Researcher: The target is a YdhG-like domain-containing protein from Paracoccaceae: MRDAFMTFAHAEYPGGLTTRATSKGFIAHDLRIEKGDTWYFSAVLNQEWVLFYFRKPAFRDKLLDGKALRAAFPQARVTPKQELALRVTDGAMARAVIAQIRAPQDTAR

The starting antibody Fv, numbered sequentially along each chain, is: VH: QVQLVQSGAEVKKPGASVKVSCKAFGYTEDLLAAHWVRQAPGQGLEWVGWIHPNFGDTNYAQKFQGRVTMTRDTSISTAYMELSRLRSDDTAVYYCARAIEDQRSSAIWGQGTMVTVSS VL: DIQMTQSPSSVSASVGDRVTIACRASESIKDLLNWYQQRPGKAPQLLIYAADVLESGVPSRFSGSGSGTDFTLTINSLQPEDFATYYCQQVDSAPLTFGGGTKLEIK

Backbone model:
Amino acid sequence: MRDAFMTFAHAEYPGGLTTRATSKGFIAHDLRIEKGDTWYFSAVLNQEWVLFYFRKPAFRDKLLDGKALRAAFPQARVTPKQELALRVTDGAMARAVIAQIRAPQDTAR
Amino acid sequence: QVQLVQSGAEVKKPGASVKVSCKAFGYTEDLLAAHWVRQAPGQGLEWVGWIHPNFGDTNYAQKFQGRVTMTRDTSISTAYMELSRLRSDDTAVYYCARAIEDQRSSAIWGQGTMVTVSS
Amino acid sequence: DIQMTQSPSSVSASVGDRVTIACRASESIKDLLNWYQQRPGKAPQLLIYAADVLESGVPSRFSGSGSGTDFTLTINSLQPEDFATYYCQQVDSAPLTFGGGTKLEIK
Repeated sequence: MRDAFMTFAHAEYPGGLTTRATSKGFIAHDLRIEKGDTWYFSAVLNQEWVLFYFRKPAFRDKLLDGKALRAAFPQARVTPKQELALRVTDGAMARAVIAQIRAPQDTAR
Repeated sequence: QVQLVQSGAEVKKPGASVKVSCKAFGYTEDLLAAHWVRQAPGQGLEWVGWIHPNFGDTNYAQKFQGRVTMTRDTSISTAYMELSRLRSDDTAVYYCARAIEDQRSSAIWGQGTMVTVSS
Repeated sequence: DIQMTQSPSSVSASVGDRVTIACRASESIKDLLNWYQQRPGKAPQLLIYAADVLESGVPSRFSGSGSGTDFTLTINSLQPEDFATYYCQQVDSAPLTFGGGTKLEIK
């Protein structure tokens, strides 16, 4: 699990996405992946896994193909807030998650 | 289902220390930071700090820095808060609460521990 | 520190009334806001998390709304057991500050 978190933390994300680590929030150990004011993803450190959140803005702004994502990670679950969450256990799985992420689209279609 | 059970009420003299425990029962693998919140009689809720039981790191409100110590024992799923150099205005009910990983802002609360500081 | 301003500080209402309680954050906390109910002599109980998600077992007459800085808790058709003190809490960044509370009293 530590390798997974460090993979998310050190990855270079497309489209001007940046990471911000926080130890001050309610969950504590949270890596937020964002662009400007928009928070797209979160990697939450737990003892045996990283919980990776795919937040609603990521689908709205087309950082993800939802069909491809569900095909690659059928074990991902819908949270009560209607977001998608995935337990990530190693660096290879983390790299596979990162490979799903595309540059944000700023212009509406 | 998960339940948090706190230690019993304490009566202390000024200058003493108190240590409150918070034990988790049930499925605990999705529990993260353990928060401590207090409430003086007739007053509102005040955040004291958190400890992450998995990693042992802490974050204390500035008001309590230097007087509060939070620890844990992962083998019994228990978090602790110790407050030293007690004074009468530390009289309060002390609550623990545990963050739930997949609900971002949701938590499970303990029943509270009354700590009374009187001479 | 993020300041949480809760209003009103108290409200008197009758059974069957609709009550709205406001909570304002000094900066954006996204949807990271909890609402709690505290009956006299009891521990706080979580009503709503993530601004608008009802905790399991909470009656549907409770609802939450808002994001960013402005949030509301609404209680439709007040029941006798709803007379309590209500608190909001921001859970975005430590210190995890609470609003000052709203005491809901029977008229």

Modeller: All structures and outcomes here are model predictions, not experimental results.

Researcher: Is the variant with phenylalanine in place of heavy-chain Asp102 and glutamate in place of light-chain Ser93 a gain, a loss or neutral for binding?

Modeller: A large predicted loss. Asp102 forms a salt bridge with target Arg77 and a backbone hydrogen bond to target Tyr53, while Ser93 only grazes target Lys24. The variant cannot be placed reliably, so its contacts are unknown and neither swap can be singled out. The starting design remains our reference for comparison.

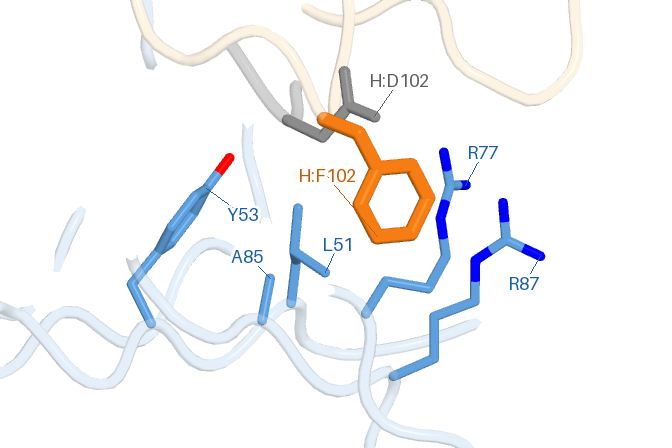
Phenylalanine in place of heavy-chain Asp102 near target Tyr53 and Arg77, with the old side chain gray, the new one orange and target residues blue. Each close-up shows one of several predicted models, with close polar atoms joined by dashes; the text counts only contacts that most of the models share.

Researcher: Do asparagine in place of heavy-chain Ala33 and tyrosine in place of heavy-chain Trp50 strengthen or weaken the complex?

Modeller: They are predicted to strengthen it. Ala33 hardly reaches the target, whereas Asn33 hydrogen-bonds to the backbone of target Phe26 and Ala28 and rests against Ile27 and Ala28. Tyr50 keeps tryptophan's contact with target Ala28 and adds a hydrogen bond to the target's Ser23 backbone. Satisfying this loop's polar backbone probably helps, though the swaps' contributions cannot be separated. Both carry forward into the reference.

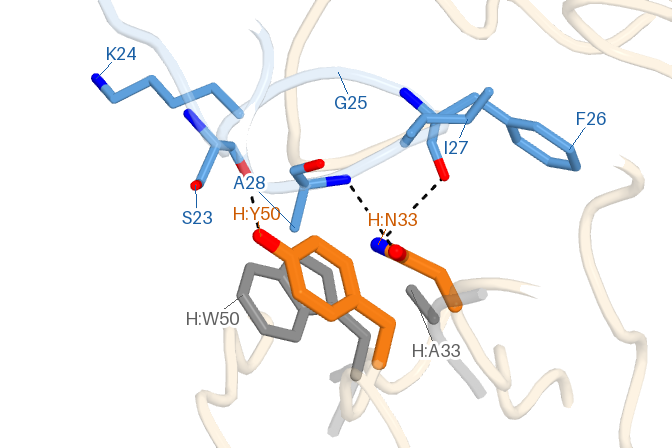
Asparagine in place of heavy-chain Ala33 and tyrosine in place of heavy-chain Trp50, beside target Ser23 through Ala28.

Researcher: Tell me what glycine in place of heavy-chain Asp102, with asparagine in place of light-chain Asp92, does to affinity.

Modeller: The pair lowers predicted affinity. The aspartates form salt bridges with target Arg77 and Arg32, respectively. Gly102 offers only a backbone hydrogen bond to target Tyr53, and Asn92 merely brushes the surface. Losing either charge pair could explain the drop.

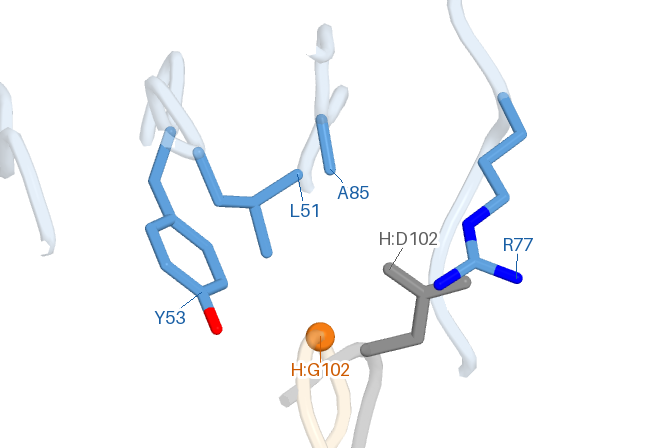
Glycine in place of heavy-chain Asp102, near target Tyr53 and Arg77.

Researcher: How would you label serine in place of light-chain Ala94: gain, loss or neutral?

Modeller: About neutral for predicted binding. Both residues lie against target Lys24 and share a backbone-to-backbone hydrogen bond with it. Serine adds another bond to that backbone, perhaps only repaying the cost of taking its hydroxyl out of water. The reference keeps alanine.

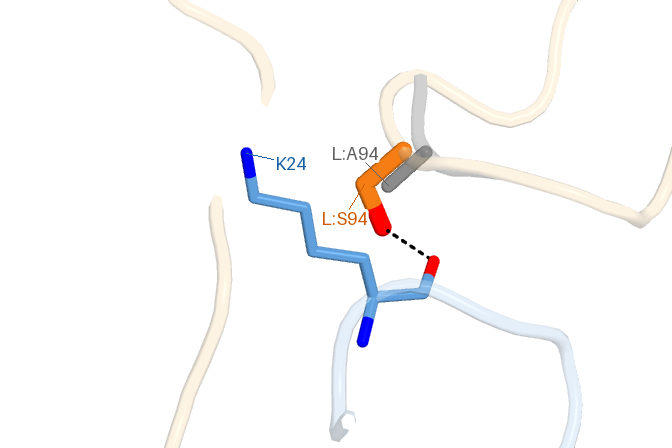
Serine in place of light-chain Ala94, beside target Lys24.

Researcher: Is the complex stronger or weaker with asparagine in place of heavy-chain Gln103 and phenylalanine in place of light-chain Leu32?

Modeller: Much weaker, as modelled. Gln103 rests on target Pro80, which the shorter asparagine scarcely reaches. Phe32 retains leucine's contact with target Trp39 and also meets target Arg32. Lost packing or an awkwardly bulky ring could be responsible, but these contacts do not readily explain so large a drop.

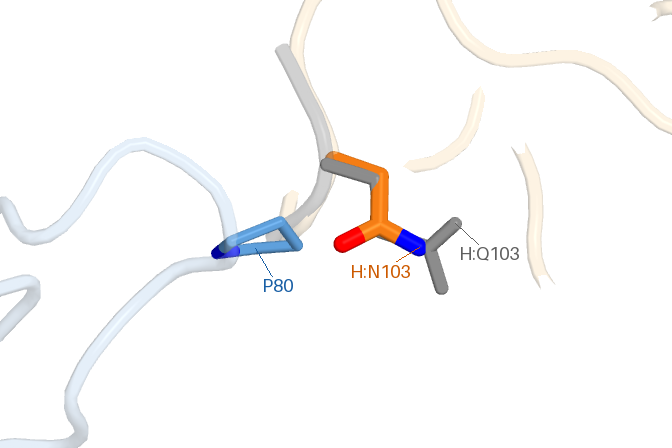
Asparagine in place of heavy-chain Gln103, near target Pro80.

Researcher: What happens to affinity with leucine in place of heavy-chain Asp57 and isoleucine in place of heavy-chain Ala99?

Modeller: Predicted affinity falls sharply. Asp57 touches and hydrogen-bonds to target His29, and Ala99 sits against target Phe26. No dependable arrangement emerges for the variant. Leucine's side chain cannot make that hydrogen bond, and isoleucine may fit poorly beside the ring, but both explanations are inferences.

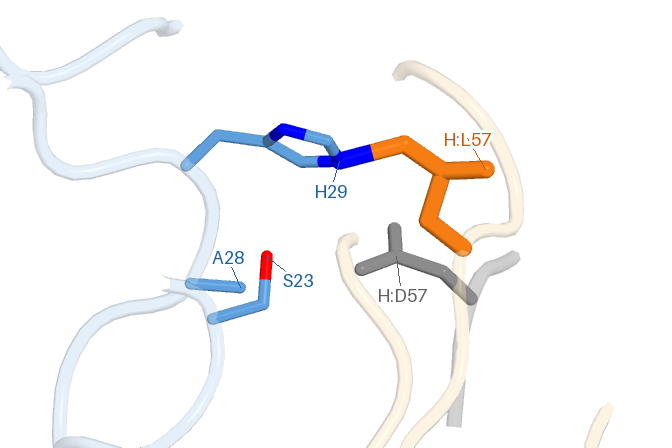
Leucine in place of heavy-chain Asp57, near target Ser23, Ala28 and His29.

Researcher: Is valine in place of light-chain Asp31 a gain, a loss or neutral?

Modeller: A large loss in computed binding. Asp31 makes a salt bridge with target Lys81, and with valine the binder's position becomes uncertain. Since this swap comes alone, it suggests that a negative charge facing that lysine matters considerably.

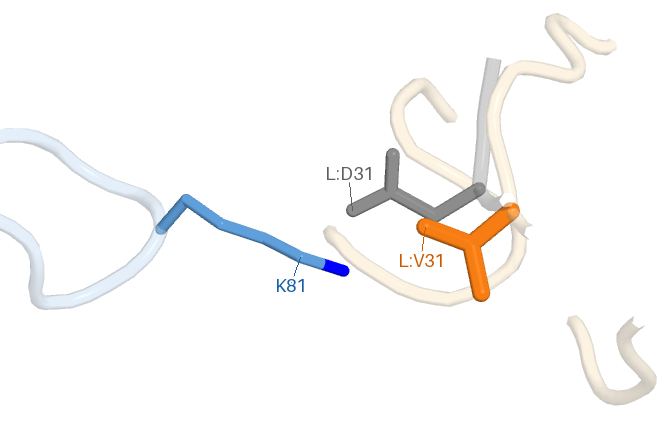
Valine in place of light-chain Asp31 near target Lys81, with the variant overlaid on the reference pose.

Researcher: Does histidine in place of heavy-chain Asp102 strengthen or weaken the complex?

Modeller: It weakens the modelled complex. Histidine still lies against target Arg77, but the salt bridge is gone. All three variants that remove this aspartate fare worse, and this single swap suggests that touching the arginine cannot substitute for pairing with its charge.

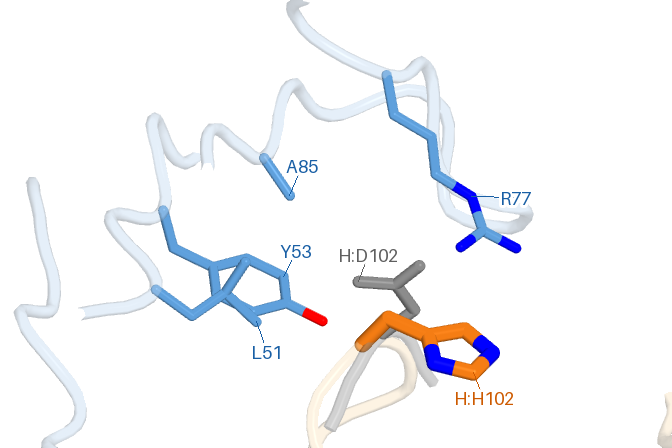
Histidine in place of heavy-chain Asp102, near target Tyr53 and Arg77.

Researcher: Tell me what alanine in place of light-chain Leu32 does to affinity.

Modeller: It lowers the expected affinity. Leucine leans on target Trp39, while alanine makes no lasting target contact. Elsewhere, light-chain Asp31 loses its salt bridge to target Lys81, and heavy-chain Asn33 its packing against target Ala28. Leucine may therefore both cover a hydrophobic surface and steady the surrounding interface.

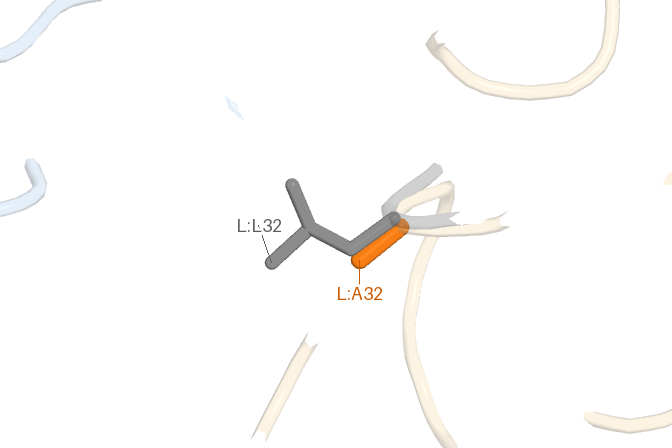
Alanine in place of light-chain Leu32, with the old binder overlaid on the new pose and no target residue near enough to draw.

Researcher: Label the variant with phenylalanine in place of both heavy-chain Glu29 and heavy-chain Glu101 as gain, loss or neutral.

Modeller: A large predicted loss. Glu101 hydrogen-bonds to target Asn46 and Trp49, reaches target Tyr53 through a backbone hydrogen bond, and pairs with target Arg87. Phe101 keeps the packing against target Trp49 and Leu51 and also touches Val44 and Asn46, but makes none of those polar links. Phe29 trades a backbone hydrogen bond to target Asn46 for contact with target Glu48 and Trp49. The added packing apparently cannot repay the pair's polar losses.

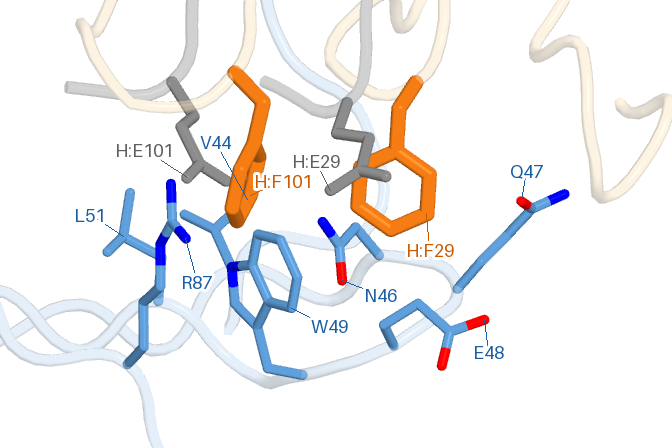
Phenylalanine in place of heavy-chain Glu29 and Glu101, near target Asn46, Trp49 and Arg87.

Researcher: Do aspartate in place of heavy-chain Glu29 and tyrosine in place of heavy-chain Arg104 strengthen or weaken the complex?

Modeller: Neither, as predicted binding stays about level. Asp29 preserves the backbone bond to target Asn46 and touches target Trp49. Arg104 pairs with target Glu83 but sits near the target's positive Arg55 and Lys81. Tyr104 instead hydrogen-bonds to Arg55 and Glu83 and lies against target Tyr53 and Lys81. These contacts and reduced repulsion may offset the lost salt bridge. Neither swap is kept.

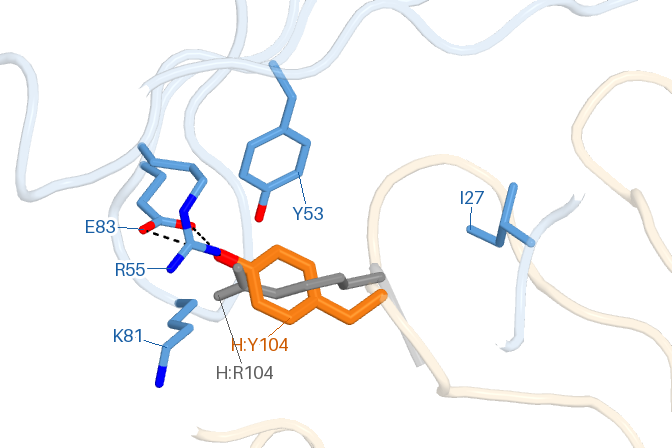
Tyrosine in place of heavy-chain Arg104, among target Tyr53, Arg55, Lys81 and Glu83.

Researcher: What does methionine in place of heavy-chain Glu101 do to affinity?

Modeller: It lowers computed affinity. Methionine fits against target Asn46, Trp49 and Leu51, but lacks glutamate's hydrogen bonds and its salt bridge to target Arg87. Heavy-chain Asn33 also loses its bond to the target's Phe26 backbone. This site seems to need a carboxylate despite its hydrophobic neighbours.

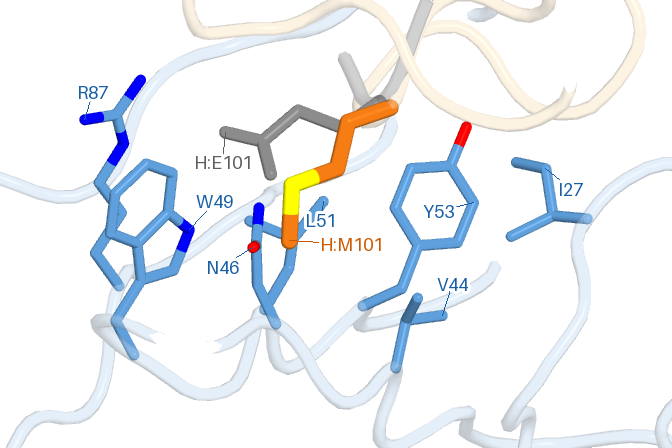
Methionine in place of heavy-chain Glu101, among target Asn46, Trp49, Leu51 and Arg87.

Researcher: Gain, loss or neutral for serine in place of heavy-chain Glu29 with tyrosine in place of heavy-chain Ala99?

Modeller: A predicted loss. Ser29 gives up the backbone bond to target Asn46 and only skims target Trp49. Tyr99 still contacts target Phe26, but heavy-chain Ala107 no longer does, and heavy-chain Asn54 loses its bond to Asn46. New contacts elsewhere with target Ser23 and Ala28 suggest a shifted fit, which either swap could cause.

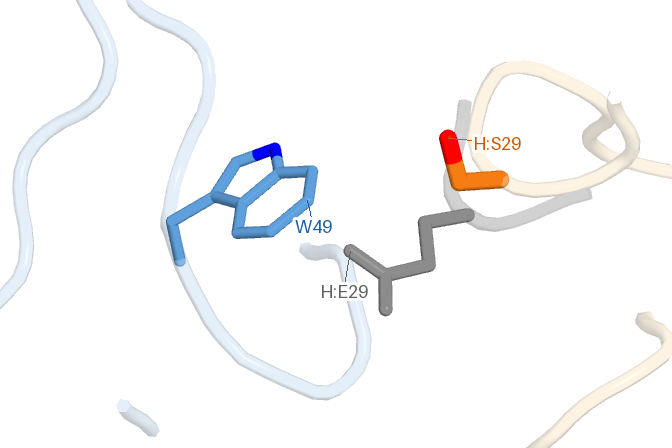
Serine in place of heavy-chain Glu29, near target Trp49.

Researcher: Does histidine in place of heavy-chain Asp57 make the complex stronger or weaker?

Modeller: Weaker, by prediction. Aspartate's hydrogen bond and packing with target His29 disappear. The new histidine meets target Ser23 instead, and heavy-chain His52 gains contact with target Ala28. Those contacts seem to be worth less than a polar partner for His29.

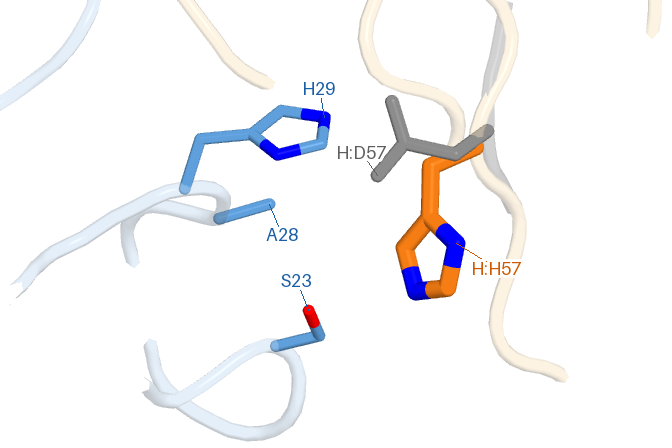
Histidine in place of heavy-chain Asp57, near target Ser23, Ala28 and His29.

Researcher: Tell me how leucine in place of heavy-chain Ala99 affects affinity.

Modeller: It greatly lowers predicted affinity. Alanine's methyl group sits against target Phe26, and the leucine variant has no trustworthy placement. Space there is probably tight, consistent with the isoleucine and tyrosine variants. Size cannot be the whole explanation, since the variant with the larger tyrosine suffers less.

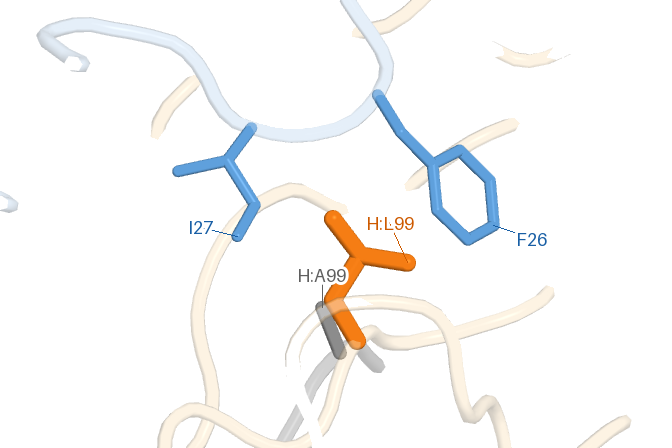
Leucine in place of heavy-chain Ala99, beside target Phe26 and Ile27.

Researcher: How do you label glycine in place of heavy-chain Glu101 together with isoleucine in place of light-chain Val53?

Modeller: A large loss in predicted binding. Glu101 supplies the polar links around target Asn46, Trp49 and Arg87, and Val53 touches target Lys81. The variant's structure is too uncertain to read contacts from. Removing the glutamate is a plausible cause, given the methionine result, but isoleucine may contribute.

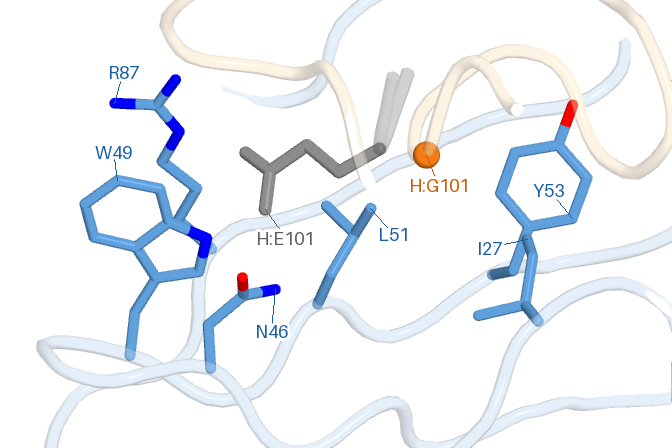
Glycine in place of heavy-chain Glu101, near target Asn46, Trp49 and Arg87.

Researcher: Does histidine in place of light-chain Lys30 strengthen or weaken the complex?

Modeller: It is predicted to strengthen it. Lysine rests on target Trp39 but brings a positive charge close to target Arg32. Histidine, usually uncharged, keeps the tryptophan contact, so relief of repulsion is the likely benefit, even though heavy-chain Asn54 loses contact with target Gln47. This swap joins the reference.

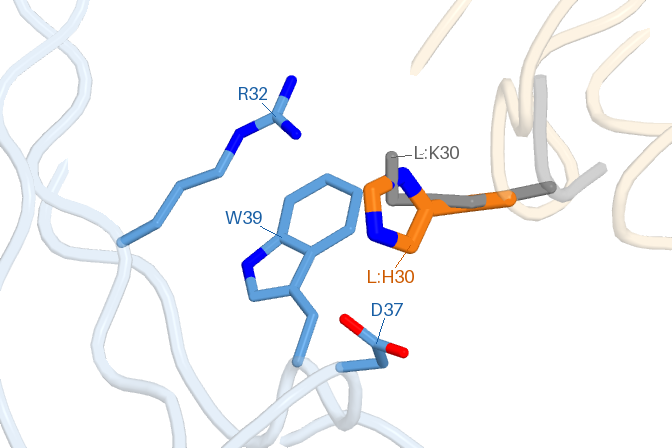
Histidine in place of light-chain Lys30, near target Arg32, Asp37 and Trp39.

Researcher: Which design is best overall?

Modeller: The one carrying heavy-chain Asn33 and Tyr50 and light-chain His30. Its predicted binding is far better than the starting design's, with moderate confidence in the modelled interface. Its sequence is: VH: QVQLVQSGAEVKKPGASVKVSCKAFGYTEDLLNAHWVRQAPGQGLEWVGYIHPNFGDTNYAQKFQGRVTMTRDTSISTAYMELSRLRSDDTAVYYCARAIEDQRSSAIWGQGTMVTVSS VL: DIQMTQSPSSVSASVGDRVTIACRASESIHDLLNWYQQRPGKAPQLLIYAADVLESGVPSRFSGSGSGTDFTLTINSLQPEDFATYYCQQVDSAPLTFGGGTKLEIK

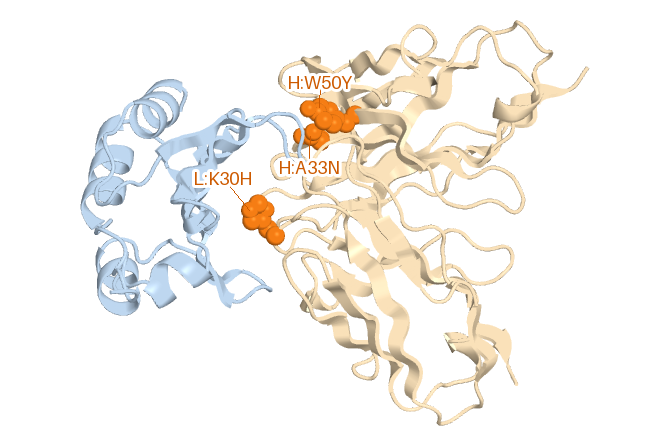
The whole final complex, with the target pale blue, the binder pale orange and side chains that differ from the start as orange spheres.

Researcher: What does this target want from a binder?

Modeller: The predictions favor a close fit around target Phe26, supplied by heavy-chain His35, Ala99 and Ala107 and light-chain Val91 and Leu96. They also favor hydrogen bonds to that loop's backbone, as from heavy-chain Asn33 and Tyr50 together.

Acidic side chains are preferred at heavy-chain 101 and 102 and light-chain 31, facing target Arg87, Arg77 and Lys81, and at heavy-chain 57, facing target His29. Light-chain Asp92 pairs with target Arg32, though no variant isolates its value. Beside target Trp39, the predictions favor leucine at light-chain 32 and a largely uncharged residue such as histidine at light-chain 30.

They argue against enlarging heavy-chain Ala99, placing positive charge beside target Arg32, or trading the acidic anchors for packing alone.